The target is an N-terminal domain-containing protein of the replicative helicase inhibitor G39P type, from Phascolarctobacterium. Its site combines helices and loops, with hydrophobic side chains lying among charged ones. All structures and binding effects described here are computed, and none is measured.

Target sequence: MERPYVFMQRALVTFKAAGLHSPLAGPSQEEFWLQLWVERYGALEASLFTGCVKKLAGERYFPRLHDMDEAVQDAQKRLLLARRRTQEHRADCHEPDLFDQANSKRRVRELIEHLEKKFTLAAGQ

The starting binder, a 63-residue minibinder with two helices: SRLDRIYDELYAEFMAGLHPLYVEVRAAHGGNPGVDRQLLRIFLDGQDEFERRMRELKRRFAQ

Predicted complex (target, then binder):
Amino acid sequence: MERPYVFMQRALVTFKAAGLHSPLAGPSQEEFWLQLWVERYGALEASLFTGCVKKLAGERYFPRLHDMDEAVQDAQKRLLLARRRTQEHRADCHEPDLFDQANSKRRVRELIEHLEKKFTLAAGQ
Amino acid sequence: SRLDRIYDELYAEFMAGLHPLYVEVRAAHGGNPGVDRQLLRIFLDGQDEFERRMRELKRRFAQ
């Protein structure tokens, strides 16, 4: 069993030590970031994860989820093993709902729709 | 680019918008780890949809 949280804490330290400006305003937002990264990247092979972190630490900006997604996709292409297989395996593992998710899904959808409108307005002018 | 700067700001707003929901749901369920994981999966599915829509909008406004 891996210790994914520790790897994510190391990643955060690495990005800060590289001088990347962190957008995370305090411990609560850092904990949220760590939990998101654990859920999305915690199953990655450790050497692949570490390589992606080192690559992103050499970039100009604090990495976002899509930055890491691209780094992982590039690394997986070189190994000829698709991130898609990992996602397909996870999708095949159907878990029963542990809470009523409808309100949370609705609020996320509404946030996305709100931001889509903001993009359209800003890009149009 | 200008479209990339708009995206950067909205990405920050997306993440900031998710955080209160994370705190709220975690408090409502006593920090149950299974609930937290399922909520984080909802957020990551939302991230994927947000990225898909932003990519489409950038494509539209680049022309």

## Variant 1: Tyr22Phe and Phe43Leu

Binder Tyr22 (first helix) rests on target Phe32, and binder Phe43 (second helix) touches target Phe32 and Val108. With both mutations, predicted affinity rises over the start, making this the current lead. Phe22 additionally reaches target Gln35, while Leu43 keeps only Phe32. The pair may fit better around that ring, though neither mutation is tested alone.

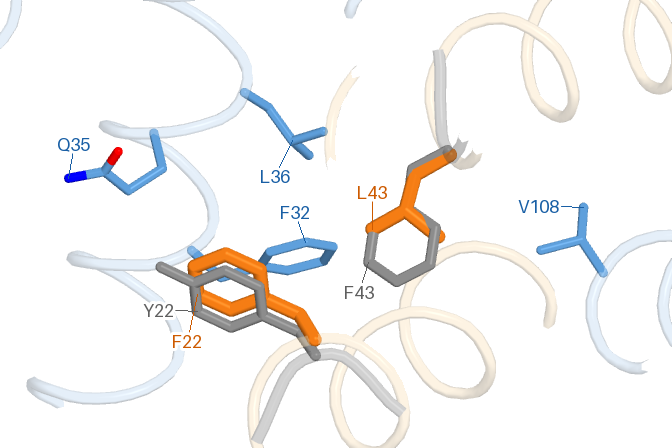
Tyr22Phe and Phe43Leu beside target Phe32, Gln35, Leu36 and Val108, with old side chains gray, new ones orange and target residues blue. Here and below, any dashes link polar atoms that lie close in one sampled model; a bond that most other predictions lack is treated as absent in the text.

## Variant 2: Phe22Ser and Leu39Met

In the current lead, Phe22 contacts target Phe32 and Gln35, and Leu39 contacts target Phe99. This variant is predicted to bind more weakly and is dropped. Met39 retains Phe99, but Ser22 makes no lasting contact, so losing the aromatic ring is the likelier cause.

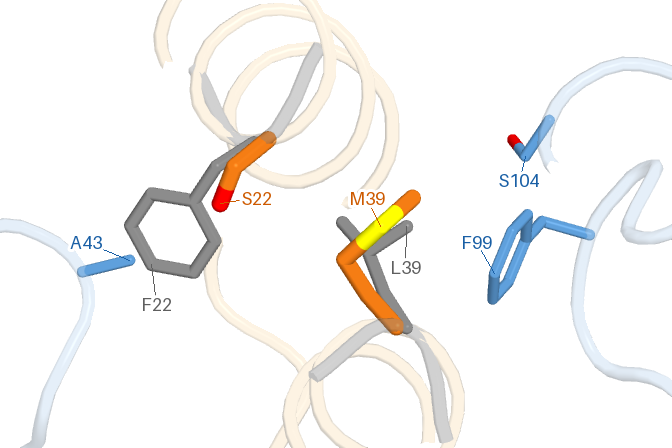
Phe22Ser and Leu39Met with target Ala43, Phe99 and Ser104, the old binder overlaid on the new pose.

## Variant 3: Val35Ala

Binder Val35 lies against target loop residues Leu98 and Phe99. Predicted affinity is essentially unchanged, so the lead stays. Alanine only grazes them, but binder Ile42 now reaches Phe99, perhaps compensating.

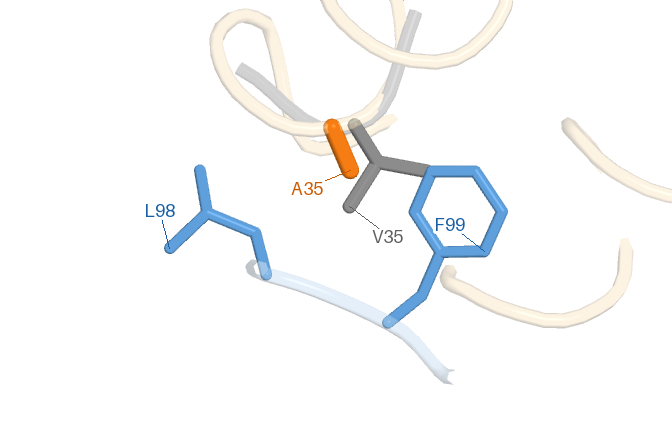
Val35Ala beside target Leu98 and Phe99.

## Variant 4: Leu3Ile and Leu10Met

In the first helix, Leu3 touches target Phe119 and Ala123, and Leu10 touches target Leu115, Lys118 and Phe119. The model sees little difference, and neither mutation is kept. Ile3 loses Phe119, while Met10 preserves leucine's partners. This patch seems to tolerate similar hydrophobic shapes.

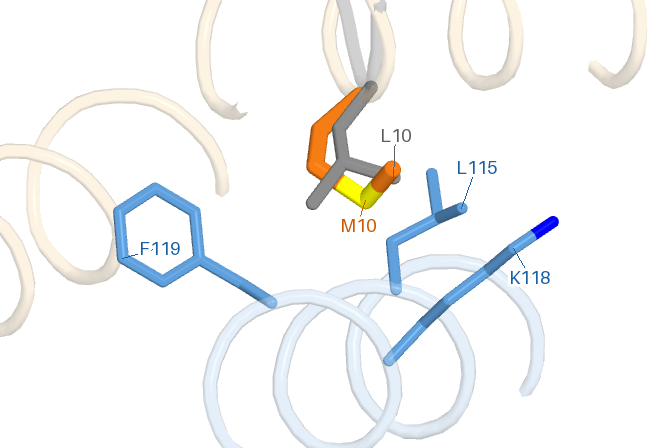
Leu10Met against target Leu115, Lys118 and Phe119.

## Variant 5: Leu40Phe

Binder Leu40 sits against Gln35, Leu36 and Glu39 of a target helix. The mutation is expected to reduce affinity and is discarded. Phe40 holds no consistent contact, suggesting that the rigid ring is too bulky for leucine's place.

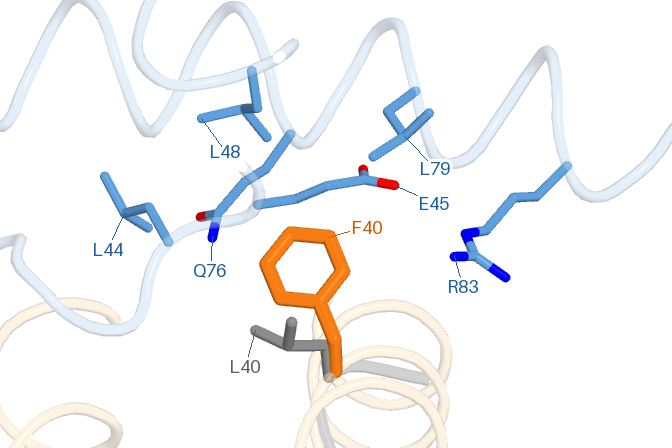
Leu40Phe with target Leu44, Glu45, Leu48, Gln76, Leu79 and Arg83, the old binder overlaid on the new pose.

## Variant 6: Glu13Val and Leu57Pro

Binder Glu13 touches target Leu115 and forms a salt bridge with target Lys118, while binder Leu57 meets target Glu116 and Phe119. The variant is less likely to bind, by the model, and the lead stands. Val13 keeps only Leu115, and Pro57 touches Phe119 and Thr120. The lost charge pair, proline's tendency to disrupt helices, or both could be responsible.

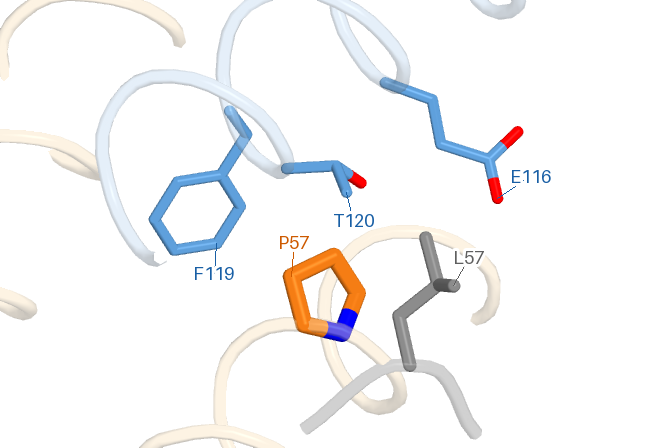
Leu57Pro near target Glu116, Phe119 and Thr120.

## Variant 7: Arg53Glu

Binder Arg53 leans on target Ile112 and pairs with target Glu116. Predicted binding holds level, and the lead keeps arginine. Glu53 loses Ile112 and puts a negative charge beside Glu116. The contacts do not explain why this is tolerated.

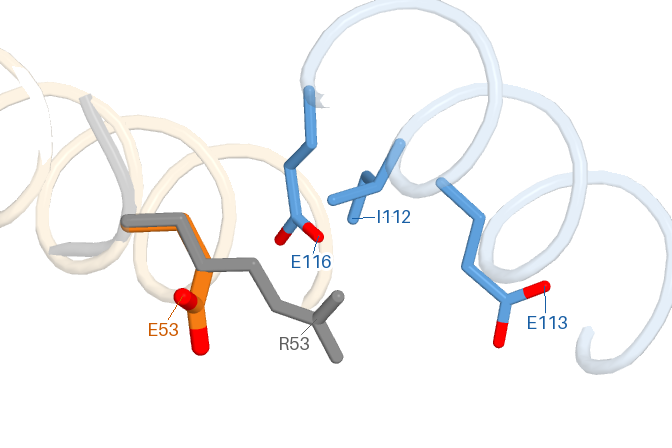
Arg53Glu near target Ile112, Glu113 and Glu116.

## Variant 8: Leu18Arg

Binder Leu18 nestles among target Phe32, Val108 and Leu111. Predicted affinity falls sharply, and the mutation is rejected. Arg18 finds no stable partner, the binder shifts, and its contacts with target Arg64 from Asp8 and Tyr11 disappear. This hydrophobic cluster probably cannot accommodate a charge.

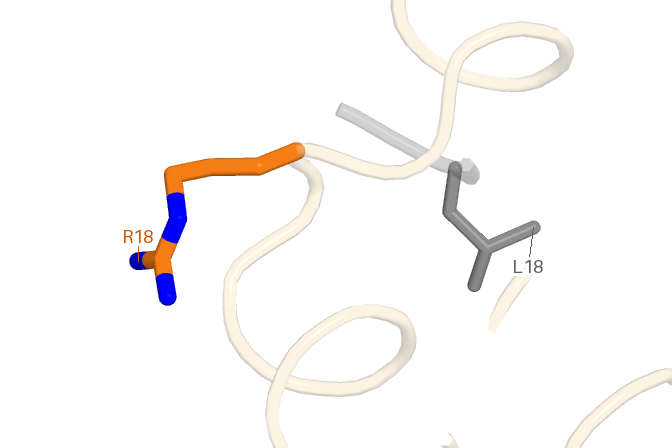
Leu18Arg, with the old binder overlaid on the new pose and no target residue near enough to draw.

## Variant 9: Lys58Arg

Late in the second helix, Lys58 lies against target Phe119. The swap leaves predicted affinity about where it was and is not retained. Arginine makes the same contact, plausibly because both side chains offer a long aliphatic stem.

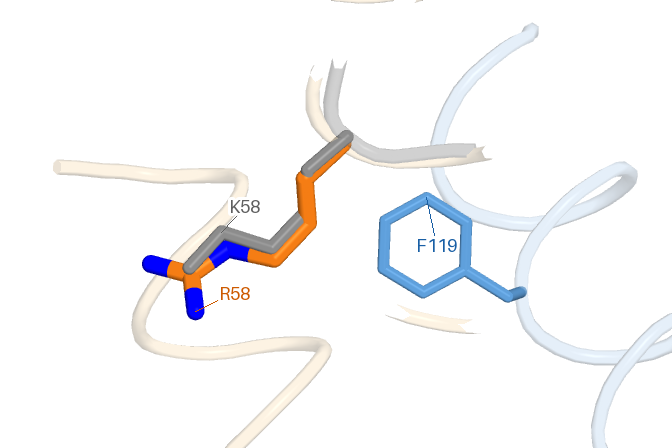
Lys58Arg beside target Phe119.

## Variant 10: Asp48Ala

Binder Asp48 forms a salt bridge with target Arg40 but also sits close to the negative target Asp69. The mutation is predicted to boost binding, and this variant becomes the current lead. Ala48 just brushes target Leu65. Elsewhere, binder Asp4 gains a hydrogen bond to target Tyr61, Tyr11 reaches target Pro23, and Met15 reaches target Phe32, although some other contacts lapse. Relief of repulsion may outweigh the lost salt bridge.

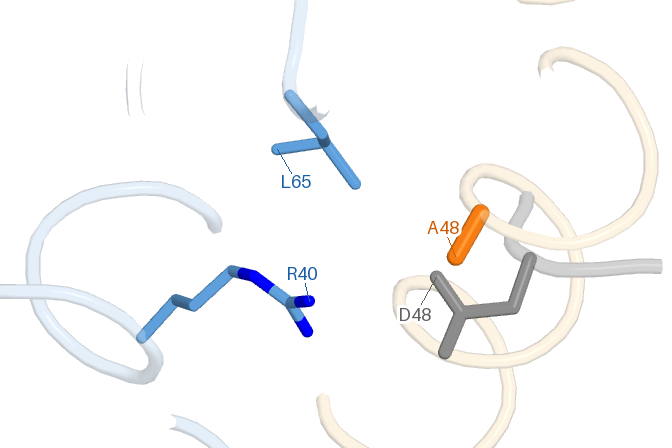
Asp48Ala near target Arg40 and Leu65.

## Variant 11: Asp4Asn

In the new lead, Asp4 hydrogen bonds to target loop residue Tyr61. The variant is predicted to bind about as tightly, so aspartate stays. Asn4 preserves the bond, which apparently needs no charge.

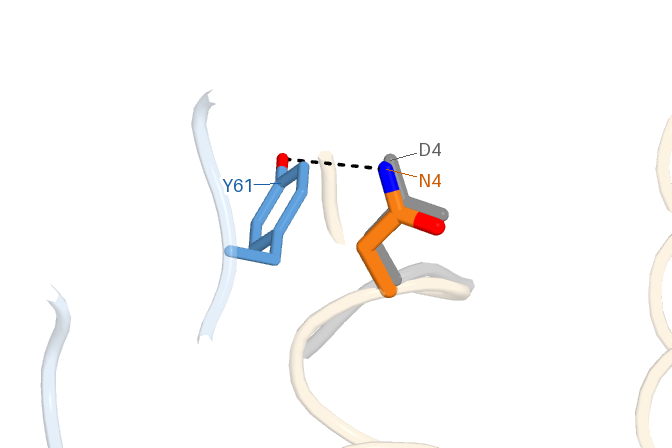
Asp4Asn beside target Tyr61.

## Variant 12: Asp4Ser and Glu51Gln

Binder Asp4 bonds to target Tyr61. Binder Glu51 rests along target Arg64 and Leu65, hydrogen bonding to the backbone of Leu65 and His66 and to the His66 side chain. Together the mutations are predicted to diminish binding greatly, and both are dropped. Ser4 loses Tyr61, and Gln51 touches His66 without those hydrogen bonds. A carboxylate may suit this spot better than an amide, but the two losses cannot be separated.

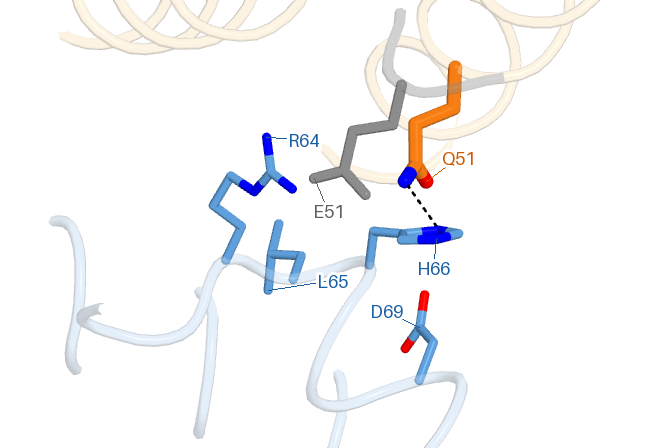
Glu51Gln near target Arg64, Leu65, His66 and Asp69.

## Variant 13: Leu18Lys and Gln38Met

Binder Leu18 occupies the target's Phe32, Val108 and Leu111 cluster. Binder Gln38 touches target Asp97 and Leu98 and hydrogen bonds to Glu95, Gln101 and the backbone of Pro96 and Leu98. This variant is far less likely to bind, by the model, and is set aside. The binder shifts, with Lys18 moving to target Lys16, Ala17 and Gly19, and Met38 touching Phe99 and Gln101 without hydrogen bonds. Given Leu18Arg, the charge at 18 could suffice to explain this, leaving the cost of Gln38Met uncertain.

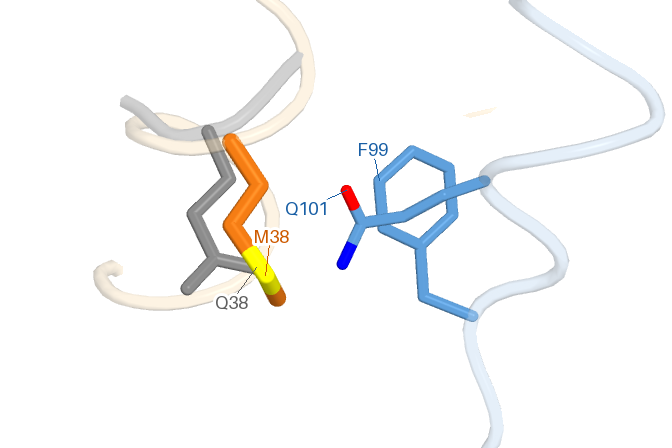
Gln38Met with target Phe99 and Gln101, the old binder overlaid on the new pose.

## Variant 14: Leu57Val

Binder Leu57 contacts target Glu116 and Phe119. Predicted affinity hardly moves, and the lead is unchanged. Val57 keeps only Phe119, so a smaller hydrophobic residue seems adequate here.

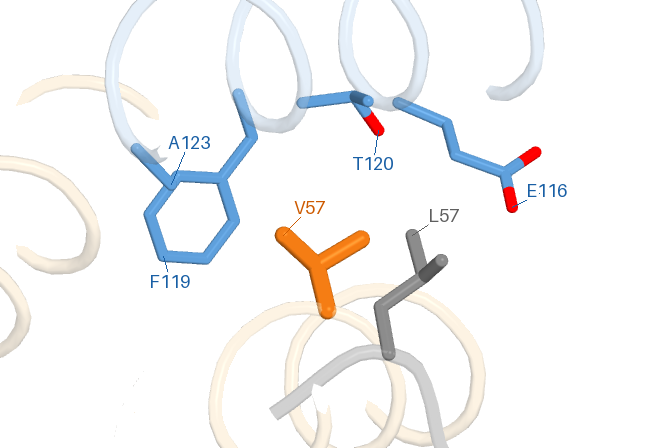
Leu57Val near target Glu116, Phe119, Thr120 and Ala123.

## Variant 15: Arg2Asp and Glu51Asp

Binder Arg2 hydrogen bonds to the backbone of target Ala122, Ala123 and Gln125, while Glu51 engages target Arg64, Leu65 and His66. The pair is expected to reduce affinity and is not carried forward. Asp2 loses its hold, and Asp51 only skims its former partners. Charge alone appears insufficient to preserve the bonds at 51, though either mutation could account for the decline.

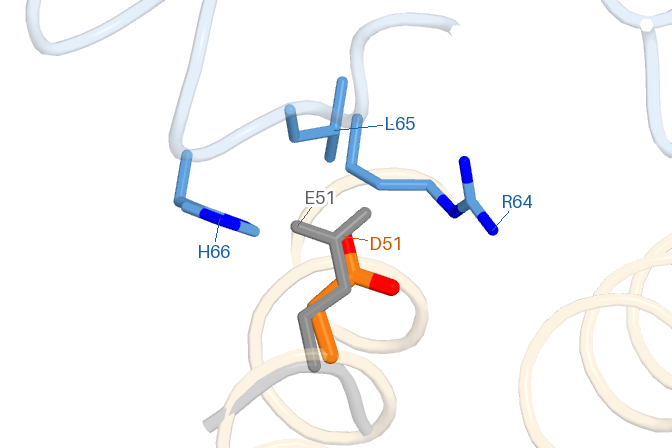
Glu51Asp near target Arg64, Leu65 and His66.

## Variant 16: Ile42Thr

Binder Ile42 lies against target Gln101 and Lys105. The model finds no real change in affinity, so isoleucine remains. Thr42 keeps Lys105 and hydrogen bonds to Gln101, perhaps offsetting its smaller hydrophobic surface.

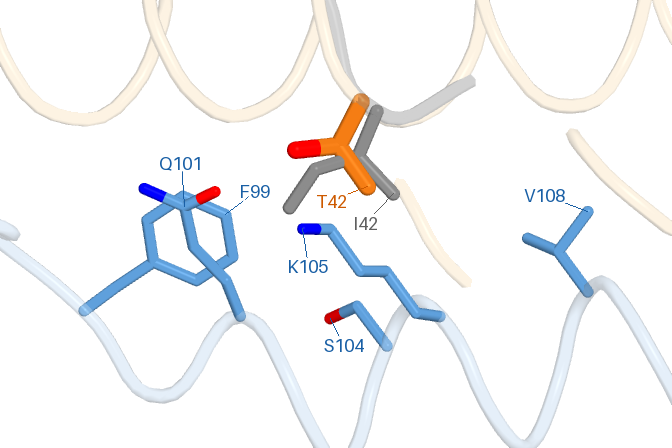
Ile42Thr among target Phe99, Gln101, Ser104, Lys105 and Val108.

## The resulting design

The best design is variant 10, which carries Tyr22Phe, Phe43Leu and Asp48Ala. It is predicted to bind much more tightly than the start, with a confidently modelled interface.

Final sequence: SRLDRIYDELYAEFMAGLHPLFVEVRAAHGGNPGVDRQLLRILLDGQAEFERRMRELKRRFAQ

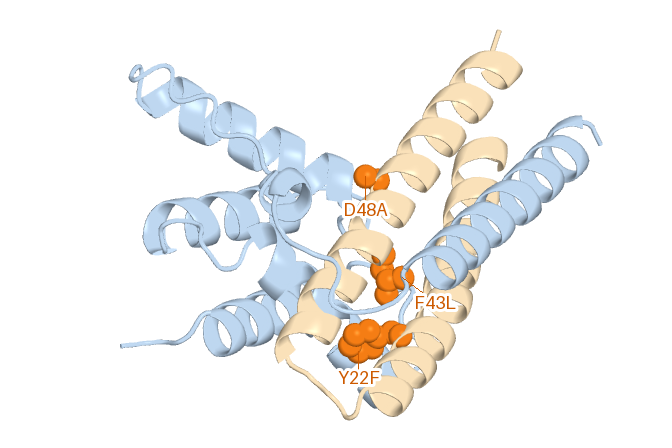
The final complex, with the target pale blue, the binder pale orange and side chains that differ from the start as orange spheres.

## What this target wants

The predictions favor hydrophobic cover around target Phe32, Val108 and Leu111, supplied by binder Leu18 with Phe22 and Leu43 as a pair. They also favor leucine over phenylalanine at binder position 40, and alanine over aspartate at 48, near target Asp69. Around target Phe119, conservative swaps at binder positions 3, 10, 57 and 58 are tolerated, and positions 35, 42 and 53 also appear flexible.

Among polar contacts, the predictions favor keeping Glu51 against target Leu65 and His66, and aspartate or asparagine at 4 for target Tyr61. Binder Arg2, Glu13 and Gln38 also seem worth preserving, although each, like Glu51, is changed only alongside another mutation. The clearest things to avoid are a positive charge at 18 and a bulky ring at 40. Serine at 22 and proline at 57 are suspect, on evidence from paired mutations only.